Design review of a minibinder against a YwqK family antitoxin

The target was the toxin-antitoxin system YwqK family antitoxin from Enterobacteriaceae.

Target sequence: NGVLKQKHSYLNQKLEGPAFEYFPDGKIKGKYSYSKGTIVGTSTEYYSTGKIRGVYHRNNQGENDGTFEQYSEEGKLLSKATYKNGKQLSAQSWYENGHPKEESDR

Starting binder, 72 residues: DELKKALEEFLREYGPLTDEELDEAVDEFIERNSERIKRYGADLRQEDVELGIRFQARMFYIEQRLQRAAQQ

Here is the predicted structure of the unmutated complex.
């Protein structure tokens, strides 16, 4: 049973600055940044193998901004969305073999 | 915004979830809200809006997990 370990800091009783999650074996599970209690900037999740699982971006107001991506354990990009100031602009997904998934409607 | 708030309220009722349970919960949300989702992303395909919902749910899930651990 994996005991989730975390490191985090506070400013004015709100989460602030870098925050980390770890798998039970001590490998990093996630890297995050807080500003005024909200996740901001780049967040990265990892598989227990050390491979990147997901990378997510937010602006300084905590709104999704930039790319959101998720990967397979083998390193293949499976899904991606783009945002600007909280508004989704696009999304795309792929099969594990790298082929884009079909667009079913116009 | 309205759709994001609705998603967060829906997920909050579940409490702590596993990754698999999160995916199932998001599937249920998408099904229950299919008409709202069609209207929400007028310039985007339905499939694209649904992917965005999964990303939004993932971020909320991460935030809730981190906050619960910090409060212990």
């Amino acid at each position: 049973n994996g005991v989730l370990k975390q490191k985090h800091s506070y400013l004015n009783q709100k989460l602030e600055g870098p925050a980390f999650e770890y798998f039970p074996d001590g490998k990093i599970k996630g890297k995050y940044s807080y500003s005024k209690g909200t996740i901001v900037g780049t967040s990265t999740e990892y598989y227990s193998t050390g491979k990147i699982r997901g990378v997510y971006h937010r602006n300084n107001q905590g709104e999704n901004d930039g790319t959101f991506e998720q990967y397979s354990e083998e390193g293949k990009l499976l899904s991606k969305a783009t945002y600007k100031n909280g508004k989704q602009l696009s999304a795309q997904s792929w099969y594990e073999n790298g082929h884009p998934k079909e667009e079913s409607d116009r | 915004d309205e759709l994001k708030k609705a998603l967060e309220e829906f997920l909050r009722e579940y409490g702590p979830l596993t990754d698999e349970e999160l995916d199932e919960a998001v599937d249920e949300f998408i099904e229950r809200n299919s008409e709202r989702i069609k209207r929400y992303g007028a310039d985007l395909r339905q499939e694209d809006v649904e992917l965005g919902i999964r990303f939004q749910a993932r971020m909320f899930y991460i935030e809730q997990r981190l906050q619960r651990a910090a409060q212990q």

All structures were modeled, and the effects on binding are computed estimates that have not been tested by experiment.

Trial 1. Compared with the reference (the best design so far, here the start), the binder carrying F55W and R58K showed a large predicted loss of affinity. In binder helix 3, F55 had lain across a strand surface including target Y56, F68, Q70 and S79 to A81. The bulkier tryptophan reached only Y56, F68 and Q70, suggesting a poorer fit. Binder K58 kept the salt bridge to target E45, but binder Q56 lost its hydrogen bond to target N64.

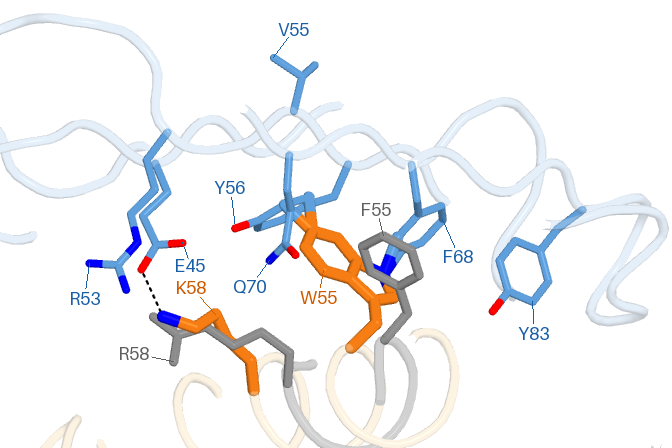
F55W and R58K near target E45, R53, Y56 and F68, with old side chains in gray, new ones in orange and target residues in blue. Dashes in these pictures mark polar contacts in a single prediction; a bond that most other predictions lack is treated as absent in the text.

Trial 2. Predicted affinity following F10E and R45G turned out lower. Binder position 10, in helix 1, made no lasting target contact in either form, while glycine removed the packing of binder loop residue R45 against target E103. A looser loop, or a fold weakened by losing the phenylalanine, may also have contributed.

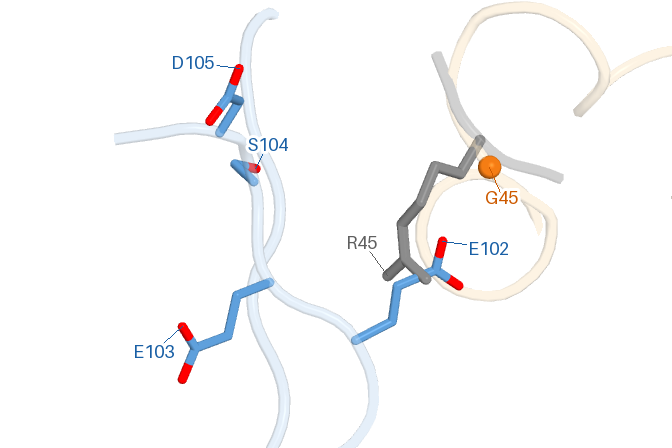
R45G beside target E102, E103, S104 and D105.

Trial 3. Modeled binding strength for the E63A and R65S variant seemed lower than for the reference. Both edits removed salt bridges from helix 3, between binder E63 and target R58 and between binder R65 and target E21. The alanine still touched target I39, and the serine's backbone hydrogen-bonded to target Q6, but these apparently did not compensate.

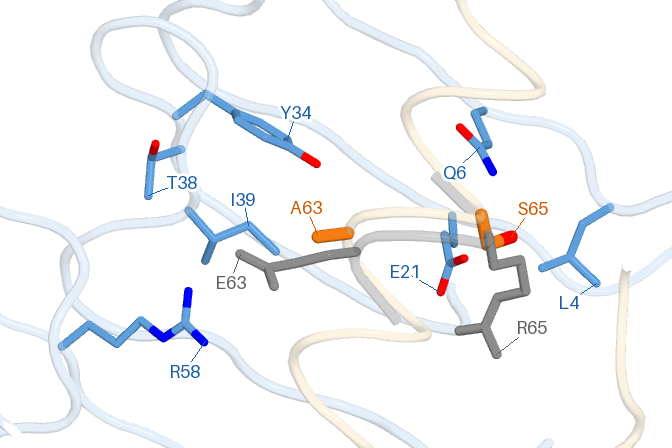
E63A and R65S near target Q6, E21, I39 and R58.

Trial 4. With F55D and L66H made, recognition of the target was predicted to improve. Binder D55 traded the broad packing of phenylalanine for hydrogen bonds to target Q70 and Y83, while still touching F68. Further along helix 3, H66 kept the leucine's contacts with target E21, Y32 and Y34, reached L4, and hydrogen-bonded to E21 and Y34. Binder E63 also gained hydrogen bonds to target T38 and the I39 backbone. Both new side chains plausibly satisfied polar groups that hydrophobic residues could only cover. The pair was carried forward.

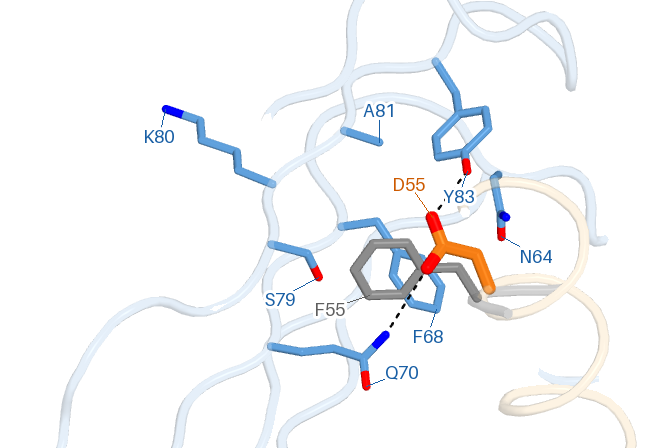
F55D among target F68, Q70, A81 and Y83.

Trial 5. Against the new reference, the binder carrying D55F and E63D showed a predicted loss of affinity. Binder F55 again packed against target Y56 and A81, but could not keep the hydrogen bonds to Q70 and Y83. Binder D63, a carbon shorter than glutamate, hydrogen-bonded to target Y34 and gave up T38, I39 and the salt bridge to R58. Either loss could have accounted for the result.

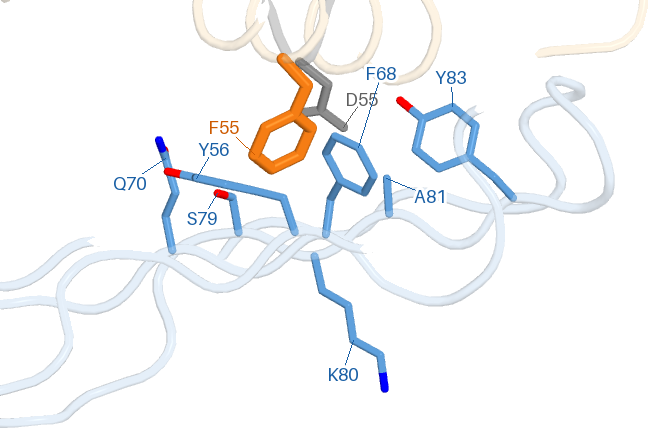
D55F among target Y56, F68, Q70 and Y83.

Trial 6. Computed affinity following D55Q and R58S came out lower. Binder Q55 kept the hydrogen bond to target Y83 but missed Q70. Binder S58 had no stable target contact, whereas the arginine had paired with target E45. The edit also removed a positive charge from beside target R53, but any relief seemed outweighed by the lost interactions.

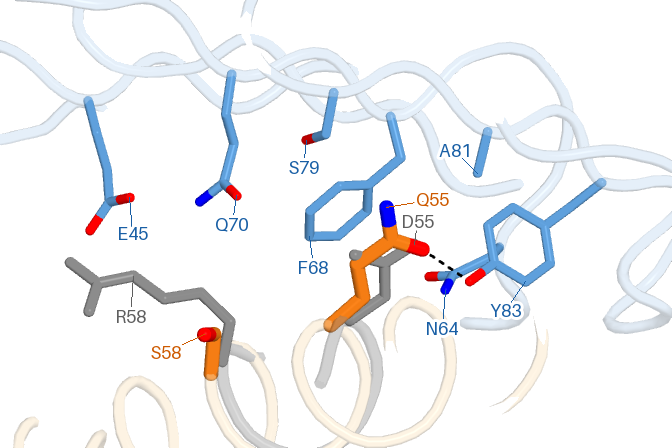
D55Q and R58S near target E45, F68, Q70 and Y83.

Trial 7. Predicted binding for the E63D and A70K variant seemed weaker than for the reference. Binder D63 again turned to target Y34 and abandoned T38, I39 and R58, suggesting that this site needed glutamate's reach as well as its charge. Near the end of helix 3, K70 packed against target Y10 and hydrogen-bonded to the Q13 backbone, replacing the alanine's backbone hydrogen bond to Y10.

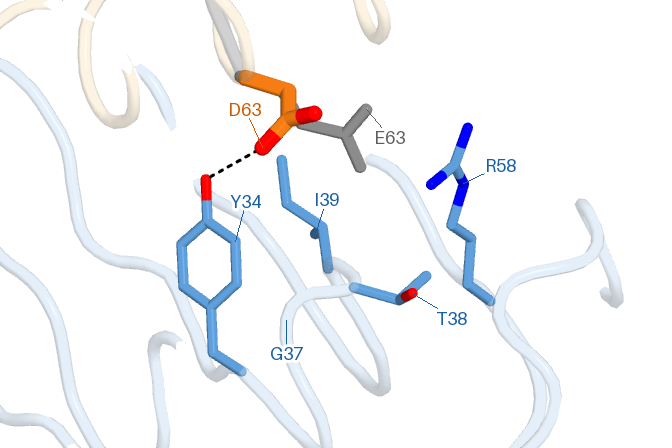
E63D near target Y34, T38, I39 and R58.

Trial 8. Once D55Q and H66L were made, recognition of the target was expected to deteriorate. Binder Q55 again missed target Q70. Binder L66 still sat against target E21, Y32 and Y34 but could not form the histidine's hydrogen bonds. Binder E63 also lost its bonds to target T38 and I39, so H66 may have helped seat this stretch of helix.

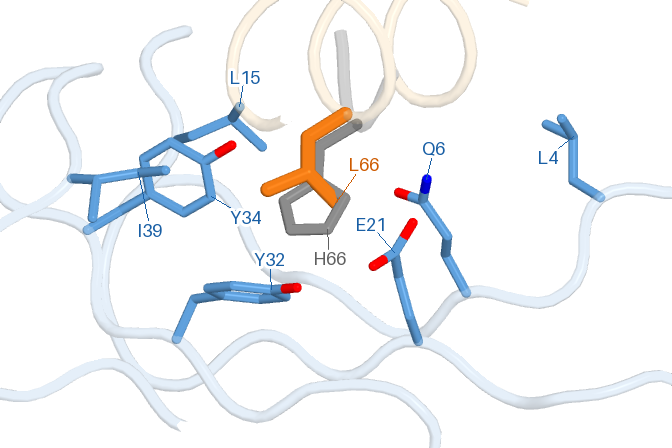
H66L among target L4, E21, Y32 and Y34.

Trial 9. Relative to the reference, the binder carrying Q46L and Q56N showed a predicted gain in affinity. Binder loop position 46 had no persistent target contact before or after. In helix 3, Q56 had only grazed target R58 and N64, whereas the shorter asparagine hydrogen-bonded to N64. That bond was the likelier explanation, although an indirect effect of the leucine could not be excluded. Both edits were kept.

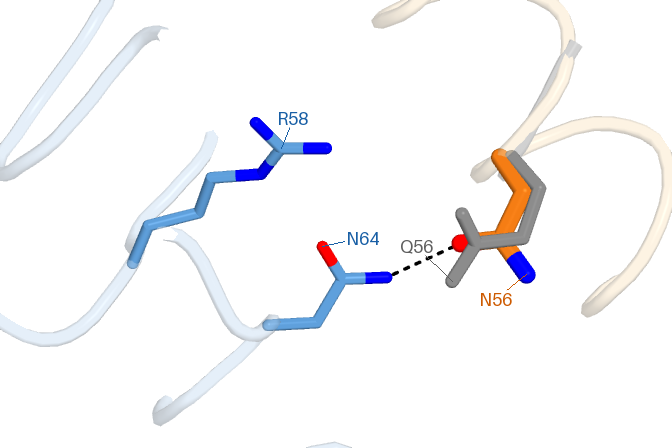
Q56N beside target R58 and N64.

Trial 10. Modeled affinity following E47P and R65N turned out higher. In the binder loop before helix 3, E47 had sat near the like charge of target E102. Proline removed that pairing and packed along target strand residues Q88, L89 and S90, perhaps also stiffening the loop. Binder N65 gave up the arginine's salt bridges to target E21 and E45, along with its proximity to the positive K29, so those bridges appeared dispensable here. This variant became the reference.

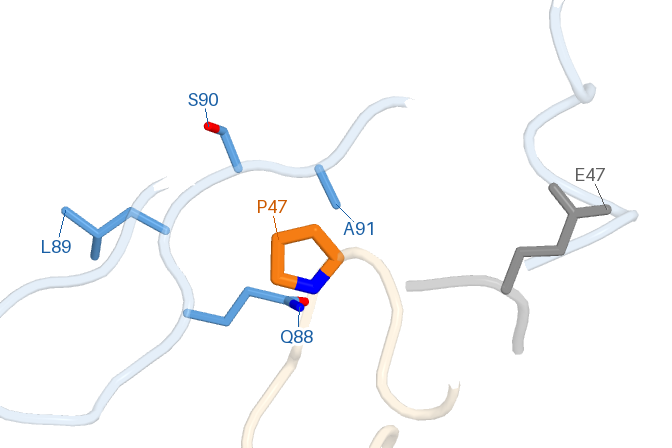
E47P beside target Q88, L89, S90 and A91, with the old binder laid onto the new pose.

Trial 11. Computed binding strength for the L51A and R58I variant seemed lower than for the reference. Early in binder helix 3, L51 had packed against target S79, while alanine only brushed Y83, Q88 and A91. Binder I58 touched target Y56 but could not pair with E45, and binder D55 lost its hydrogen bond to target Q70. The new hydrophobic contact apparently fell short of replacing these interactions.

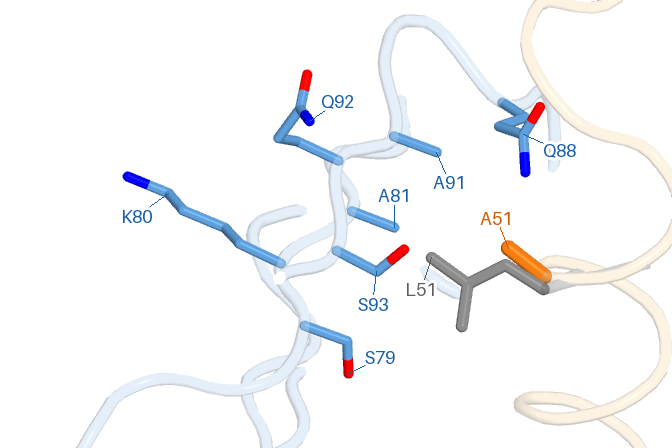
L51A near target S79, Q88 and A91.

Trial 12. With P47Q and I62T in place, recognition of the target was predicted to worsen. Binder Q47 left the target's Q88 to S90 strand for K101 to E103, hydrogen-bonding to the K101 backbone. In helix 3, the smaller, more polar T62 kept the isoleucine's contacts with target Y32 and I39 but lost E45. The shifted loop and the thinner packing were both plausible costs.

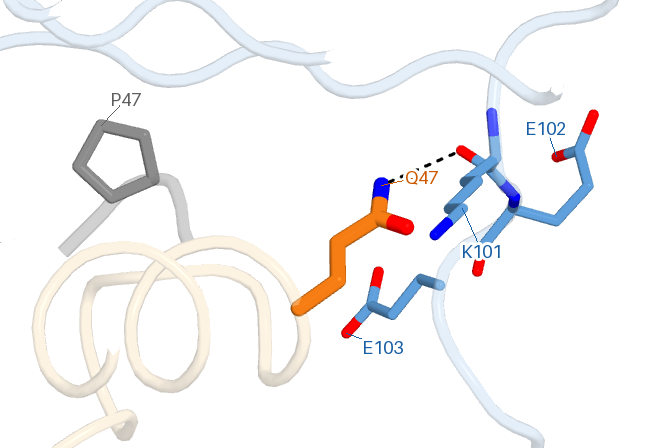
P47Q beside target K101, E102 and E103, with the old binder laid onto the new pose.

Trial 13. In comparison to the reference, the binder carrying D19Q and R58N showed a large predicted loss of affinity. D19, in binder helix 2, had formed a salt bridge with target R53, which glutamine scarcely reached. Binder N58 lost the bridge to target E45 and found no other partner. Binder P47 also moved off target Q88 to S90, suggesting that the two charge pairs had helped hold the binder's overall position.

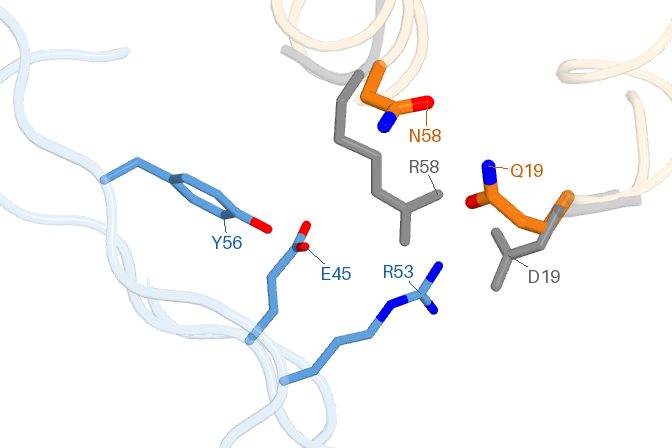
R58N and D19Q near target E45, R53 and Y56.

Trial 14. Predicted affinity following V49T and I62E came out far lower, and the complex could not be modeled with confidence, so the new contacts were unknown. In the reference, binder V49 had only skimmed target Q88, whereas binder I62 packed against target Y32, I39 and E45. Placing a carboxylate against that partly hydrophobic patch, beside another glutamate, was a plausible but uncertain cause.

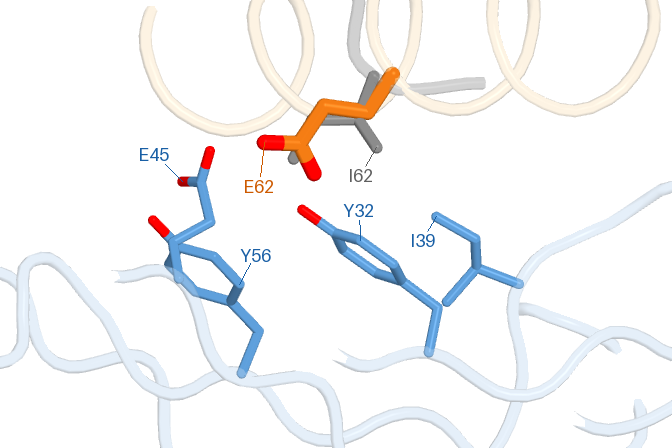
I62E near target Y32, I39, E45 and Y56, with the variant laid onto the earlier design's pose.

Trial 15. Modeled binding for the M59W and I62V variant seemed weaker than for the reference. Midway along binder helix 3, W59 kept the methionine's contacts with target I39, Y56, R58 and F68, and added S43 and a hydrogen bond to N64. However, binder D55 and N56 lost their bonds to target Q70 and N64, perhaps displaced by the large ring. The shorter binder V62 reached only target Y32.

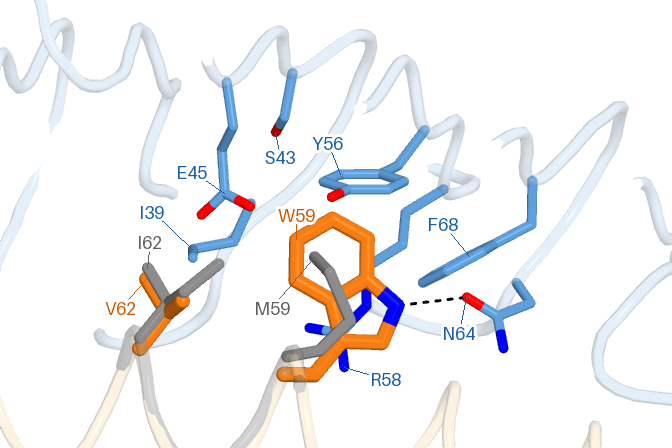
M59W and I62V near target I39, S43, Y56, N64 and F68.

Trial 16. When T18L and D55F were made, recognition of the target was expected to decline. Binder loop residue T18 had lightly touched target N1, and leucine made no lasting contact. Binder F55 again exchanged the hydrogen bonds to target Q70 and Y83 for wider packing, and binder P47 left the target's Q88 to S90 strand. Since position 18 was peripheral, this strengthened the case for aspartate at 55 without isolating it.

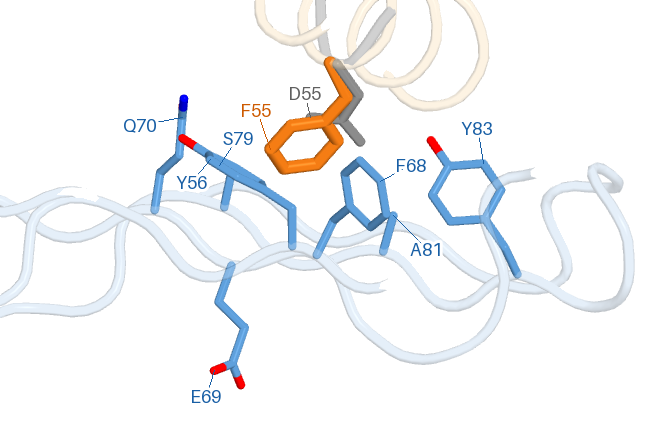
D55F among target Y56, F68, Q70, S79 and Y83.

Trial 17. Against the reference, the binder carrying L51Q and M59D showed a large predicted loss of affinity. Binder Q51 touched target A91 instead of S79. Binder D59 gained a salt bridge to target R58 and a hydrogen bond to N64, but lost the packing against I39 and Y56. Binder N56 and E63 also lost their bonds to target N64 and the I39 backbone. The new polar contacts probably could not repay the cost of putting a charge in a largely hydrophobic site.

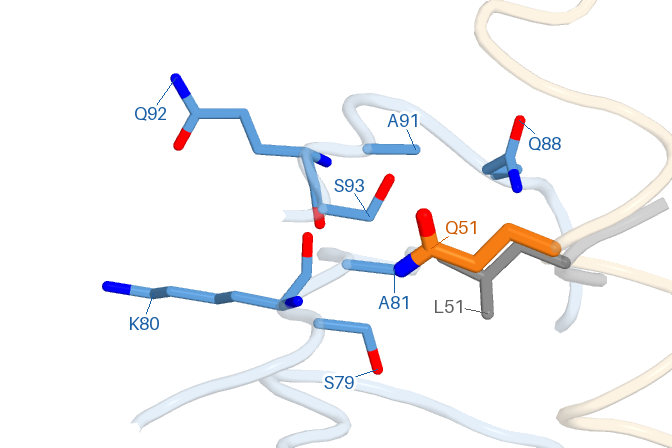
L51Q near target S79, Q88 and A91.

The best design overall came from trial 10. It carried Q46L, E47P, F55D, Q56N, R65N and L66H, had a confidently modeled interface, and was predicted to bind far better than the start.

Final binder: DELKKALEEFLREYGPLTDEELDEAVDEFIERNSERIKRYGADLRLPDVELGIRDNARMFYIEQNHQRAAQQ

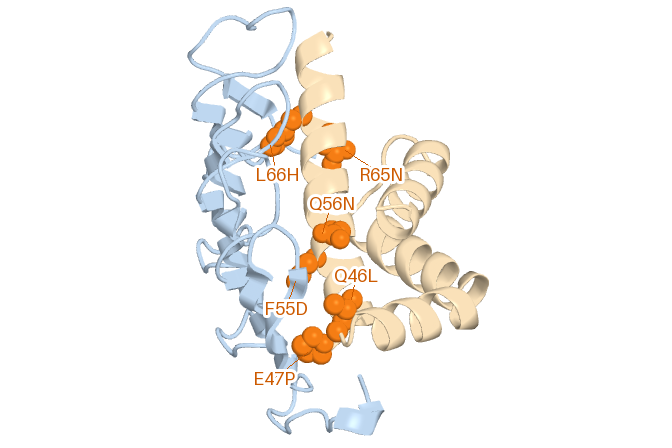
The final complex, with the target in pale blue, the binder in pale orange and the side chains that differ from the start as orange spheres.

Because the edits came in pairs, the preferences at single positions remained inferences. The predictions favored a binder whose helix 3 placed medium-sized hydrophobic side chains on the target's strands: binder M59 against target I39, Y56 and F68, binder I62 against target Y32, I39 and E45, and binder L51 against target S79. In the preceding loop, they favored binder P47 against target Q88 to S90.

Around that core, they favored polar groups of matching length. These were binder D55 for target Q70 and Y83, binder N56 for target N64, and binder H66 for target E21 and Y34. The preferred charge pairs joined binder D19 to target R53, binder R58 to target E45, and binder E63 to target R58, while binder position 65 tolerated a neutral asparagine.

The predictions argued against acidic residues at binder positions 59 and 62, aromatic rings at 55, tryptophan at 59, and shorter side chains at 51, 62 and 63. Every variant that replaced binder R58 also fared worse, even the one with lysine.